Designing a minibinder against FliS

The surface covered by the binder is a helical face of FliS, a flagellar protein, here from the Bacteroidota/Chlorobiota group. The binder is a 90-residue minibinder with three helices. All structures and binding effects below are a model's estimates, and none has been measured.

Target sequence: MYALRQQSADSDVAVMPSPVQTAATNRYRKEDSINLTPVQVIGRLYDVAILAIKKDDQDLARRAINELISALNFEYQEVSLGLFRLYDYCKTCLREGKKDEALNVLTELRGAWAEAFKL

Starting binder: MEEEFREYIKKMKKYIKKLEKIVEELEEEVEEEPGNEELEEELFFLAFLLLLQRVLLRVFERAVKNGDVTEQDMDIIKYWDRLYIRVIGR

Here is the predicted structure of the unmutated complex.
Amino acid sequence: MYALRQQSADSDVAVMPSPVQTAATNRYRKEDSINLTPVQVIGRLYDVAILAIKKDDQDLARRAINELISALNFEYQEVSLGLFRLYDYCKTCLREGKKDEALNVLTELRGAWAEAFKL
Amino acid sequence: MEEEFREYIKKMKKYIKKLEKIVEELEEEVEEEPGNEELEEELFFLAFLLLLQRVLLRVFERAVKNGDVTEQDMDIIKYWDRLYIRVIGR
Repeated sequence: MYALRQQSADSDVAVMPSPVQTAATNRYRKEDSINLTPVQVIGRLYDVAILAIKKDDQDLARRAINELISALNFEYQEVSLGLFRLYDYCKTCLREGKKDEALNVLTELRGAWAEAFKL
Repeated sequence: MEEEFREYIKKMKKYIKKLEKIVEELEEEVEEEPGNEELEEELFFLAFLLLLQRVLLRVFERAVKNGDVTEQDMDIIKYWDRLYIRVIGR
């Protein structure tokens, strides 16, 4: 009578975890009155970071990158750890005055994000 | 440190080539089974990982070219070398 082998079944039926936490994006979805997906919110964060670097707005660039870091879903460790290292690398580049390198990395990641998620 | 780093770059290029072939084969499987969400999610994961690896490789190759290889760069590339088997060899 005690045969509960399906404790993980509910988690298997759940939406597959994305590299982005849904809760981390709710602020932007509600503010826009548009039902943006978590993936679309991340795309916007890349755009904010890139524009901020081009405008030499270090505080905005750093905040946008920190938002990207805080949105990581570490259930996808291979992807999320790689993204974390690249985001951390970009912050180091900005601190060292290497804004062109930070811009290049973020632009490449933005393109990869759009291609993989069909943005 | 730079010579060791170049050896890791060679390994990383080899991993990328294997991952490219796996993604290519998975793309064919997805086309043969439209609407198979498990295959589509696996393709998404591996395709993004492939693009991420290509970006990392370019950053690392620039560091070698410019003589700017750091201990952080070494830590990162060693980390990815250890993860390769979990991703490709499963």

Each variant is compared with its parent, the best design up to that point. Mutations are always in the binder. The first parent is the starting design, which the model cannot place reliably on FliS.

What happens when F45L, L49T and R58L are made together in helix 2?

Prediction: The modelled interface deteriorates. An aromatic ring, a leucine and a positive charge are replaced at once. With neither design reliably placed, no contact explains the result, and the mutations are dropped.

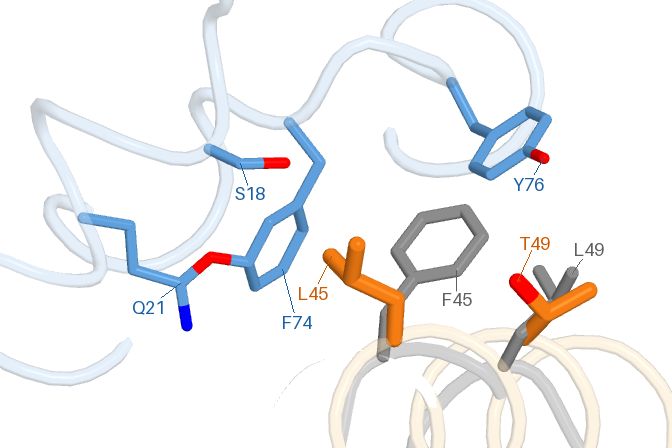
F45L and L49T near target S18, Q21, F74 and Y76, with the old binder overlaid on the new pose, old side chains in gray, new ones in orange and target residues in blue. These views use one predicted model apiece and draw its polar contacts as dashes; the text follows the consensus of the predictions, so the two can differ.

How does Y79F, in helix 3, affect the design?

Prediction: Predicted affinity stays about level. The ring remains and only its hydroxyl goes, but the binder's position is still too uncertain to show what that group does. Y79 stays.

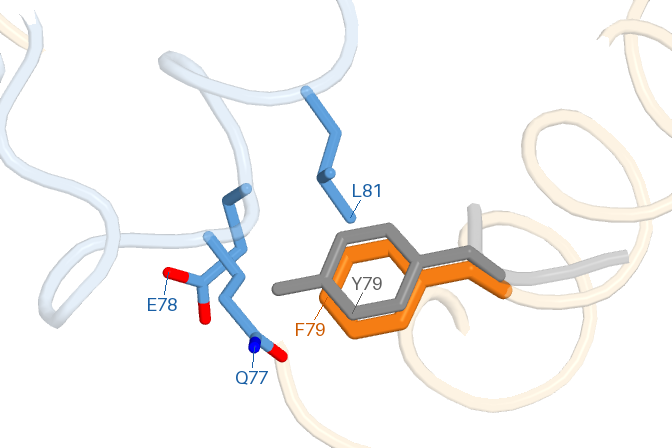
Y79F near target Q77, E78 and L81, with the old binder overlaid on the new pose.

What does a charge reversal in helix 1, K21E, do?

Prediction: It leaves the modelled interface much as it was. E21 makes no consistent contact with FliS, which may be why its charge matters little. The parent is retained.

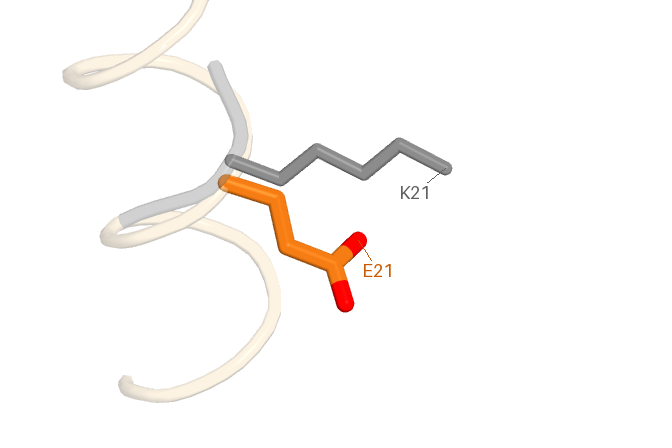
K21E, with no target residue near enough to be drawn.

What follows from F48Y and R58D in helix 2, with I76V in helix 3?

Prediction: Predicted affinity falls. The variant adds a hydroxyl, reverses a charge and shortens a nonpolar side chain. It has no dependable placement, the effects cannot be separated, and it is set aside.

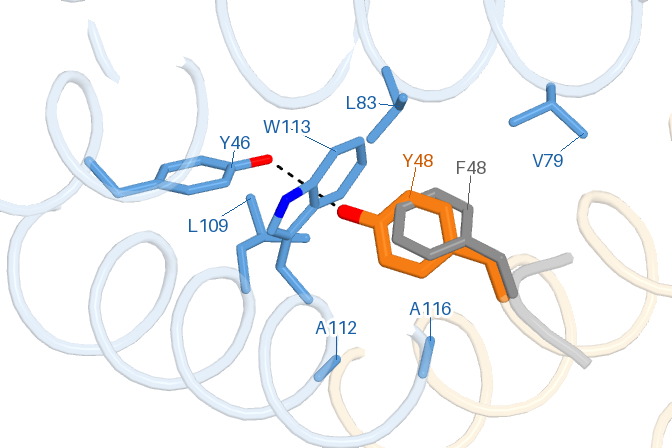
F48Y near target V79, L83, L109, A112, W113 and A116.

How does I76Q fare on its own?

Prediction: There is little change in predicted affinity. A branched hydrocarbon gives way to a polar amide, but with the binding mode unresolved this says little about what the position needs. I76 remains.

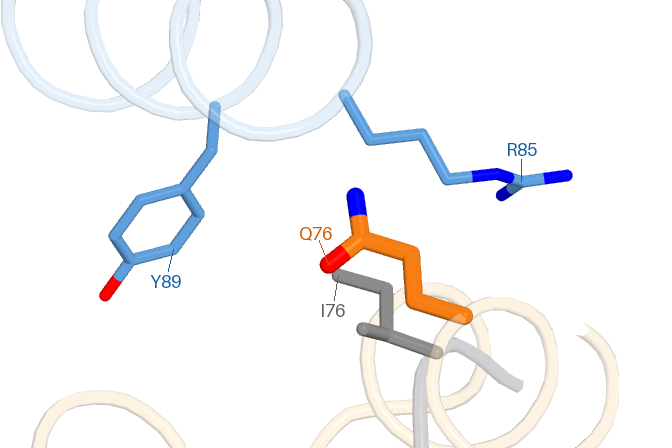
I76Q near target R85 and Y89.

What comes of L49E and R58Q in helix 2, plus R86Y in helix 3?

Prediction: The modelled interface deteriorates. Losing two arginines and adding a glutamate makes the binder more negative, which might suit an acidic surface poorly, though there are no trustworthy contacts to confirm it. None is kept.

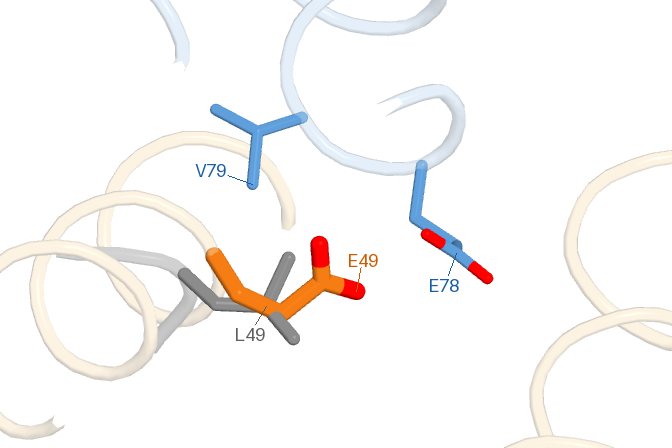
L49E near target E78 and V79.

What is the effect of L49A alone?

Prediction: Predicted affinity falls, so L49 stays. Every replacement of this leucine so far removes nonpolar bulk, and this one isolates the position. The bulk may support the fold or the interface; the uncertain placement cannot tell us which.

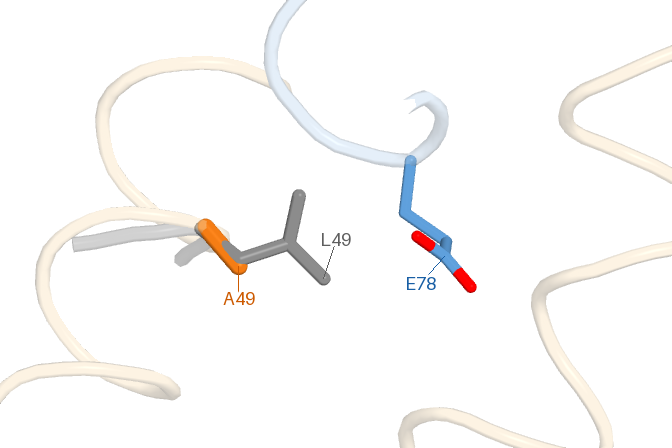
L49A near target E78.

How does the design respond to F44I and F48K in helix 2, with R86N in helix 3?

Prediction: The modelled interface deteriorates, and the variant is discarded. Two aromatic rings go, one for a charged side chain, and an arginine becomes a short amide. No reliable binding mode emerges to show which matters.

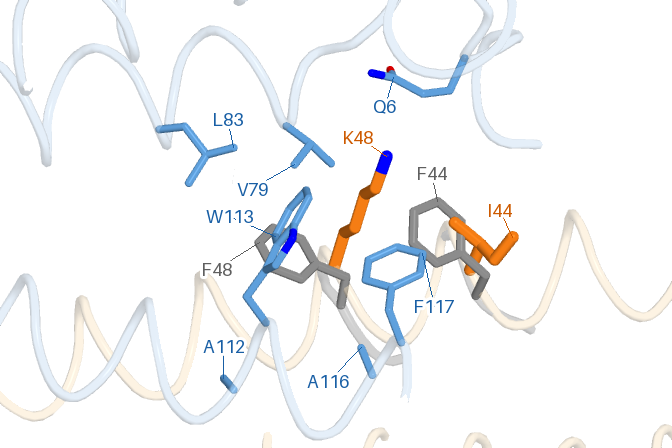
F48K and F44I near target V79, L83, A112, W113, A116 and F117.

What does R58I do as a single mutation?

Prediction: Predicted affinity falls, and R58 stays. Leucine, aspartate and glutamine here each came with other mutations, whereas isoleucine isolates the position. All four lack arginine's long, positive side chain, suggesting that it is useful, although no partner can yet be assigned.

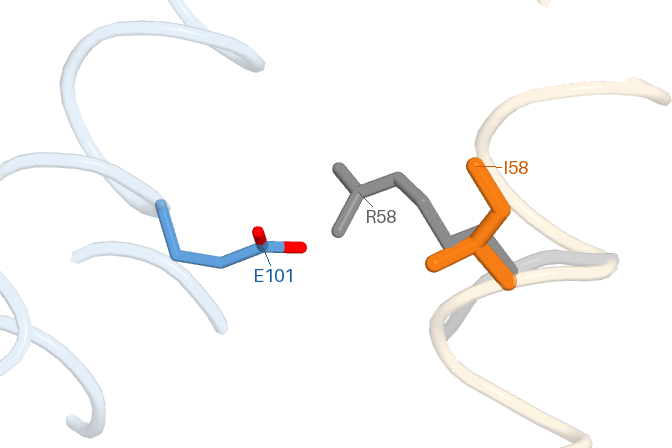
R58I near target E101, with the old binder overlaid on the new pose.

What happens with L83F, in helix 3?

Prediction: Predicted affinity rises, and the model now places the binder with confidence. F83 rests against target E78. A glutamate has a nonpolar stretch below its charged tip, and the broad ring may cover it better than leucine could. This variant becomes the parent.

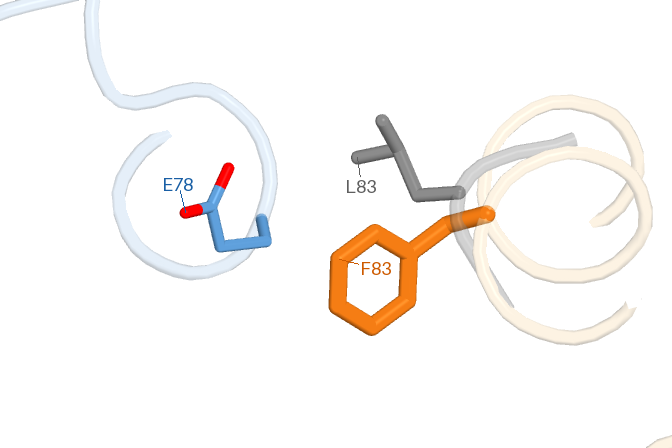
L83F near target E78, with the old binder overlaid on the new pose.

What results from L26V, V55A and I76V, one in each helix?

Prediction: The modelled interface deteriorates, and the placement becomes uncertain again. In the parent, V55 nestles against target L86, V105 and E108, and I76 lies along target R85, while L26 has no consistent contact. All three side chains shrink, plausibly loosening the interface or the binder's own core. The parent stands.

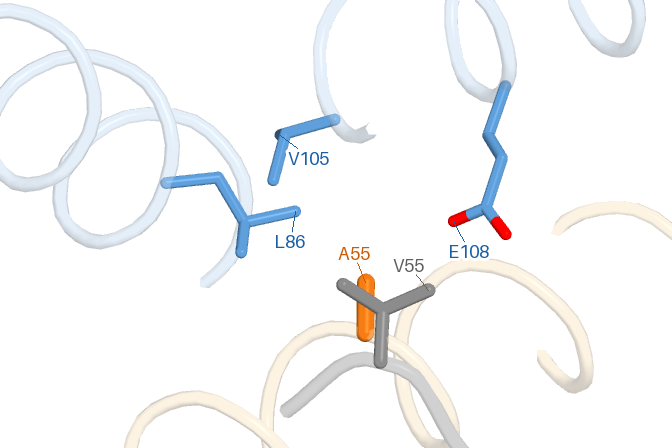
V55A near target L86, V105 and E108.

What about L26Q in helix 1, with E42D and L49T in helix 2?

Prediction: Predicted affinity falls, and the binder loses its defined position. In the parent, E42 leans on target R5, L49 only grazes target E78, and L26 does not engage FliS. Two leucines turning polar could weaken the helical bundle, but the shorter acid may also contribute. All three are dropped.

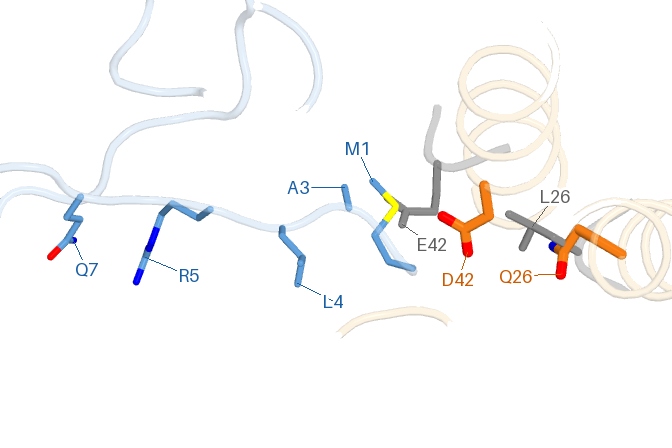
E42D and L26Q near target M1, A3, L4, R5 and Q7.

How do L26R, F45E and V87I, again one per helix, work together?

Prediction: The modelled interface is about as good as before. F45 lay against target L4 and Y76; E45 instead hydrogen-bonds to target S18 and touches P19 and V20. I87 reaches target E78, which V87 did not, and binder F48 picks up target L83. Position 26 still has no regular partner. Gains and losses may cancel, and the parent is unchanged.

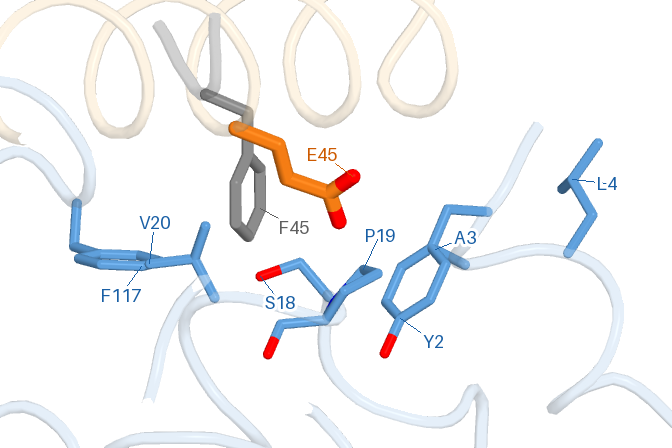
F45E near target Y2, L4, S18, P19, V20 and F117.

What does E29R, in helix 1, change?

Prediction: Predicted affinity hardly moves. E29 only brushes target R5, and R29 has no lasting contact. Opposite charges can attract, but this pairing seems too marginal to count. E29 stays.

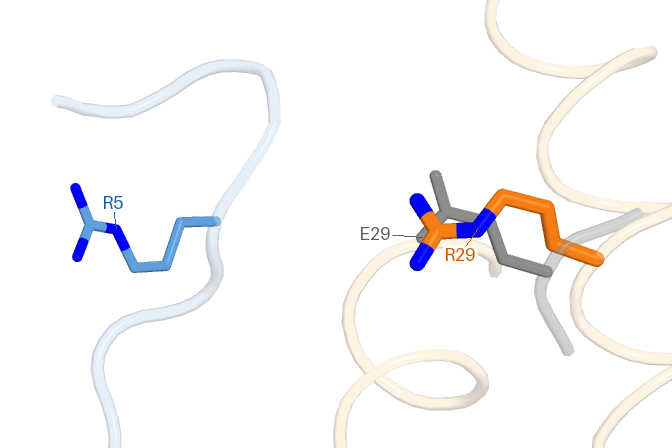
E29R near target R5.

How does L39Y, at the start of helix 2, compare?

Prediction: The modelled interface is essentially level with the parent's. L39's faint contact with target R5 goes, and the tyrosine finds no stable partner, although binder E42 now meets target Y2. These shifts near the target's N-terminus appear to matter little, and L39 is retained.

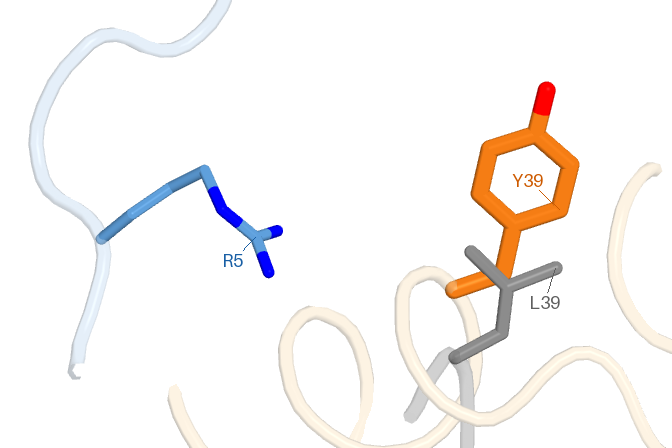
L39Y near target R5.

What is the outcome of F5M in helix 1, L51R in helix 2 and D73L in helix 3?

Prediction: Predicted affinity rises sharply. L51 lay against target E108 and A112; R51 keeps A112 and forms a salt bridge with target E115. Arginine suits such a spot, with a hydrocarbon stem for the alanine and a positive tip for the acid. D73 had a salt bridge with target R85, whereas L73 offers a nonpolar surface to the ring of target Y89. Position 5 has no consistent contact either way.

The binder also shifts. F48 moves from target V79 to L83, L49 gains V79 and V55 gains L109, while F44 leaves A116 and L52 leaves V79. The new salt bridge and rearranged packing are plausible causes, but no mutation can be credited alone. All three pass into the new parent.

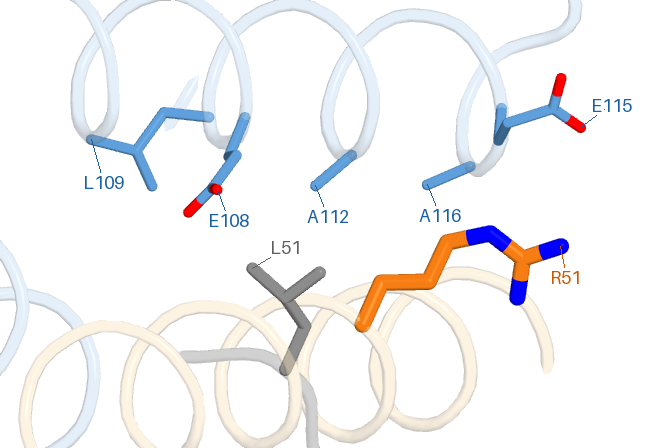
L51R near target E108, L109, A112, E115 and A116.

What does Q72F, in helix 3, do?

Prediction: The modelled interface deteriorates. Q72 hydrogen-bonds to target D88 and T92 while resting on Y89. F72 touches D88 and Y89, but its ring cannot make those bonds, which likely explains the decline. Elsewhere, binder F44 regains target A116, and F48 and L52 regain V79, while Y79 loses target G82, and W80 and F83 lose V79. Q72 is kept.

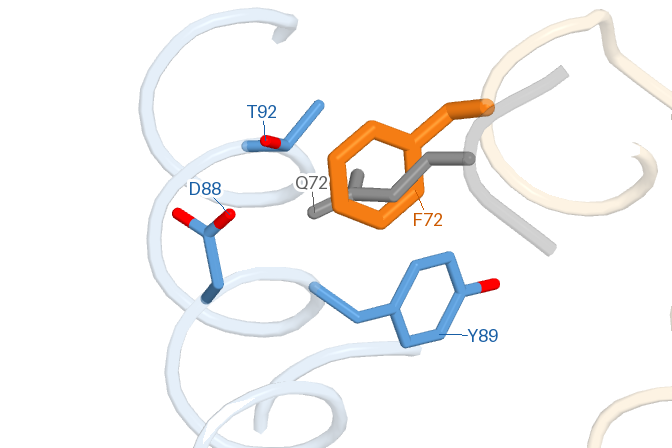
Q72F near target D88, Y89 and T92.

The best design overall carries F5M, L51R, D73L and L83F. Its predicted affinity is far higher than that of the start, and its interface is modelled with confidence.

Final binder: MEEEMREYIKKMKKYIKKLEKIVEELEEEVEEEPGNEELEEELFFLAFLLRLQRVLLRVFERAVKNGDVTEQLMDIIKYWDRFYIRVIGR

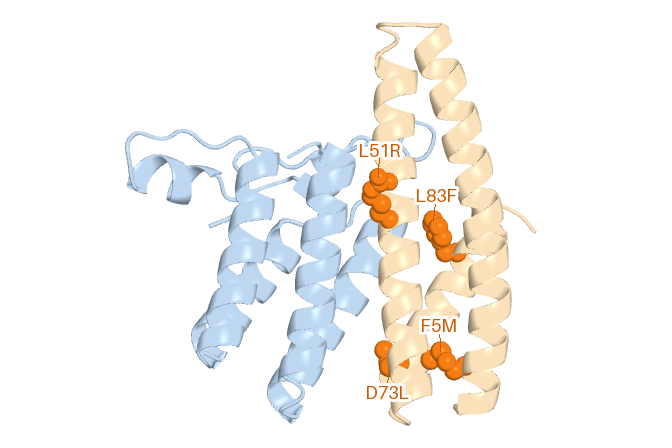
The whole final complex, with the target in pale blue, the binder in pale orange and the side chains that differ from the start as orange spheres.

Against FliS, the predictions favor a nonpolar center carried by binder helices 2 and 3. F48 sits among target L83, A112, W113 and A116. F45, L49, W80 and F83 gather around target V79, with F83 also covering E78. V55 meets target L109, L56 meets L86, and V59, L73 and I76 lie against Y89. Single mutations support phenylalanine over leucine at 83 and leucine over alanine at 49; the rest is inferred from contacts and combined mutations.

Around that center, the predictions favor long, positive side chains facing the target's acids: binder R51 with E115, R58 with E108, R62 with E101 and E108, and R86 with E78. Of these, only R58 is tested alone. Binder D68 pairs with target K98, while binder R82 sits near the like charge of target R85, an untested feature. Position 72 favors a polar side chain that can hydrogen-bond to target D88 and T92. Y79 bonds to the backbone of target E78, though removing its hydroxyl made little difference before the binder had a defined position.

The predictions argue against stripping bulk from 49, removing the charge at 58 or putting a nonpolar ring at 72, and less directly against shrinking 55 and 76 or making 48 polar. The mutations tried at 21, 29 and 39, outside the main interface, bring no predicted gain.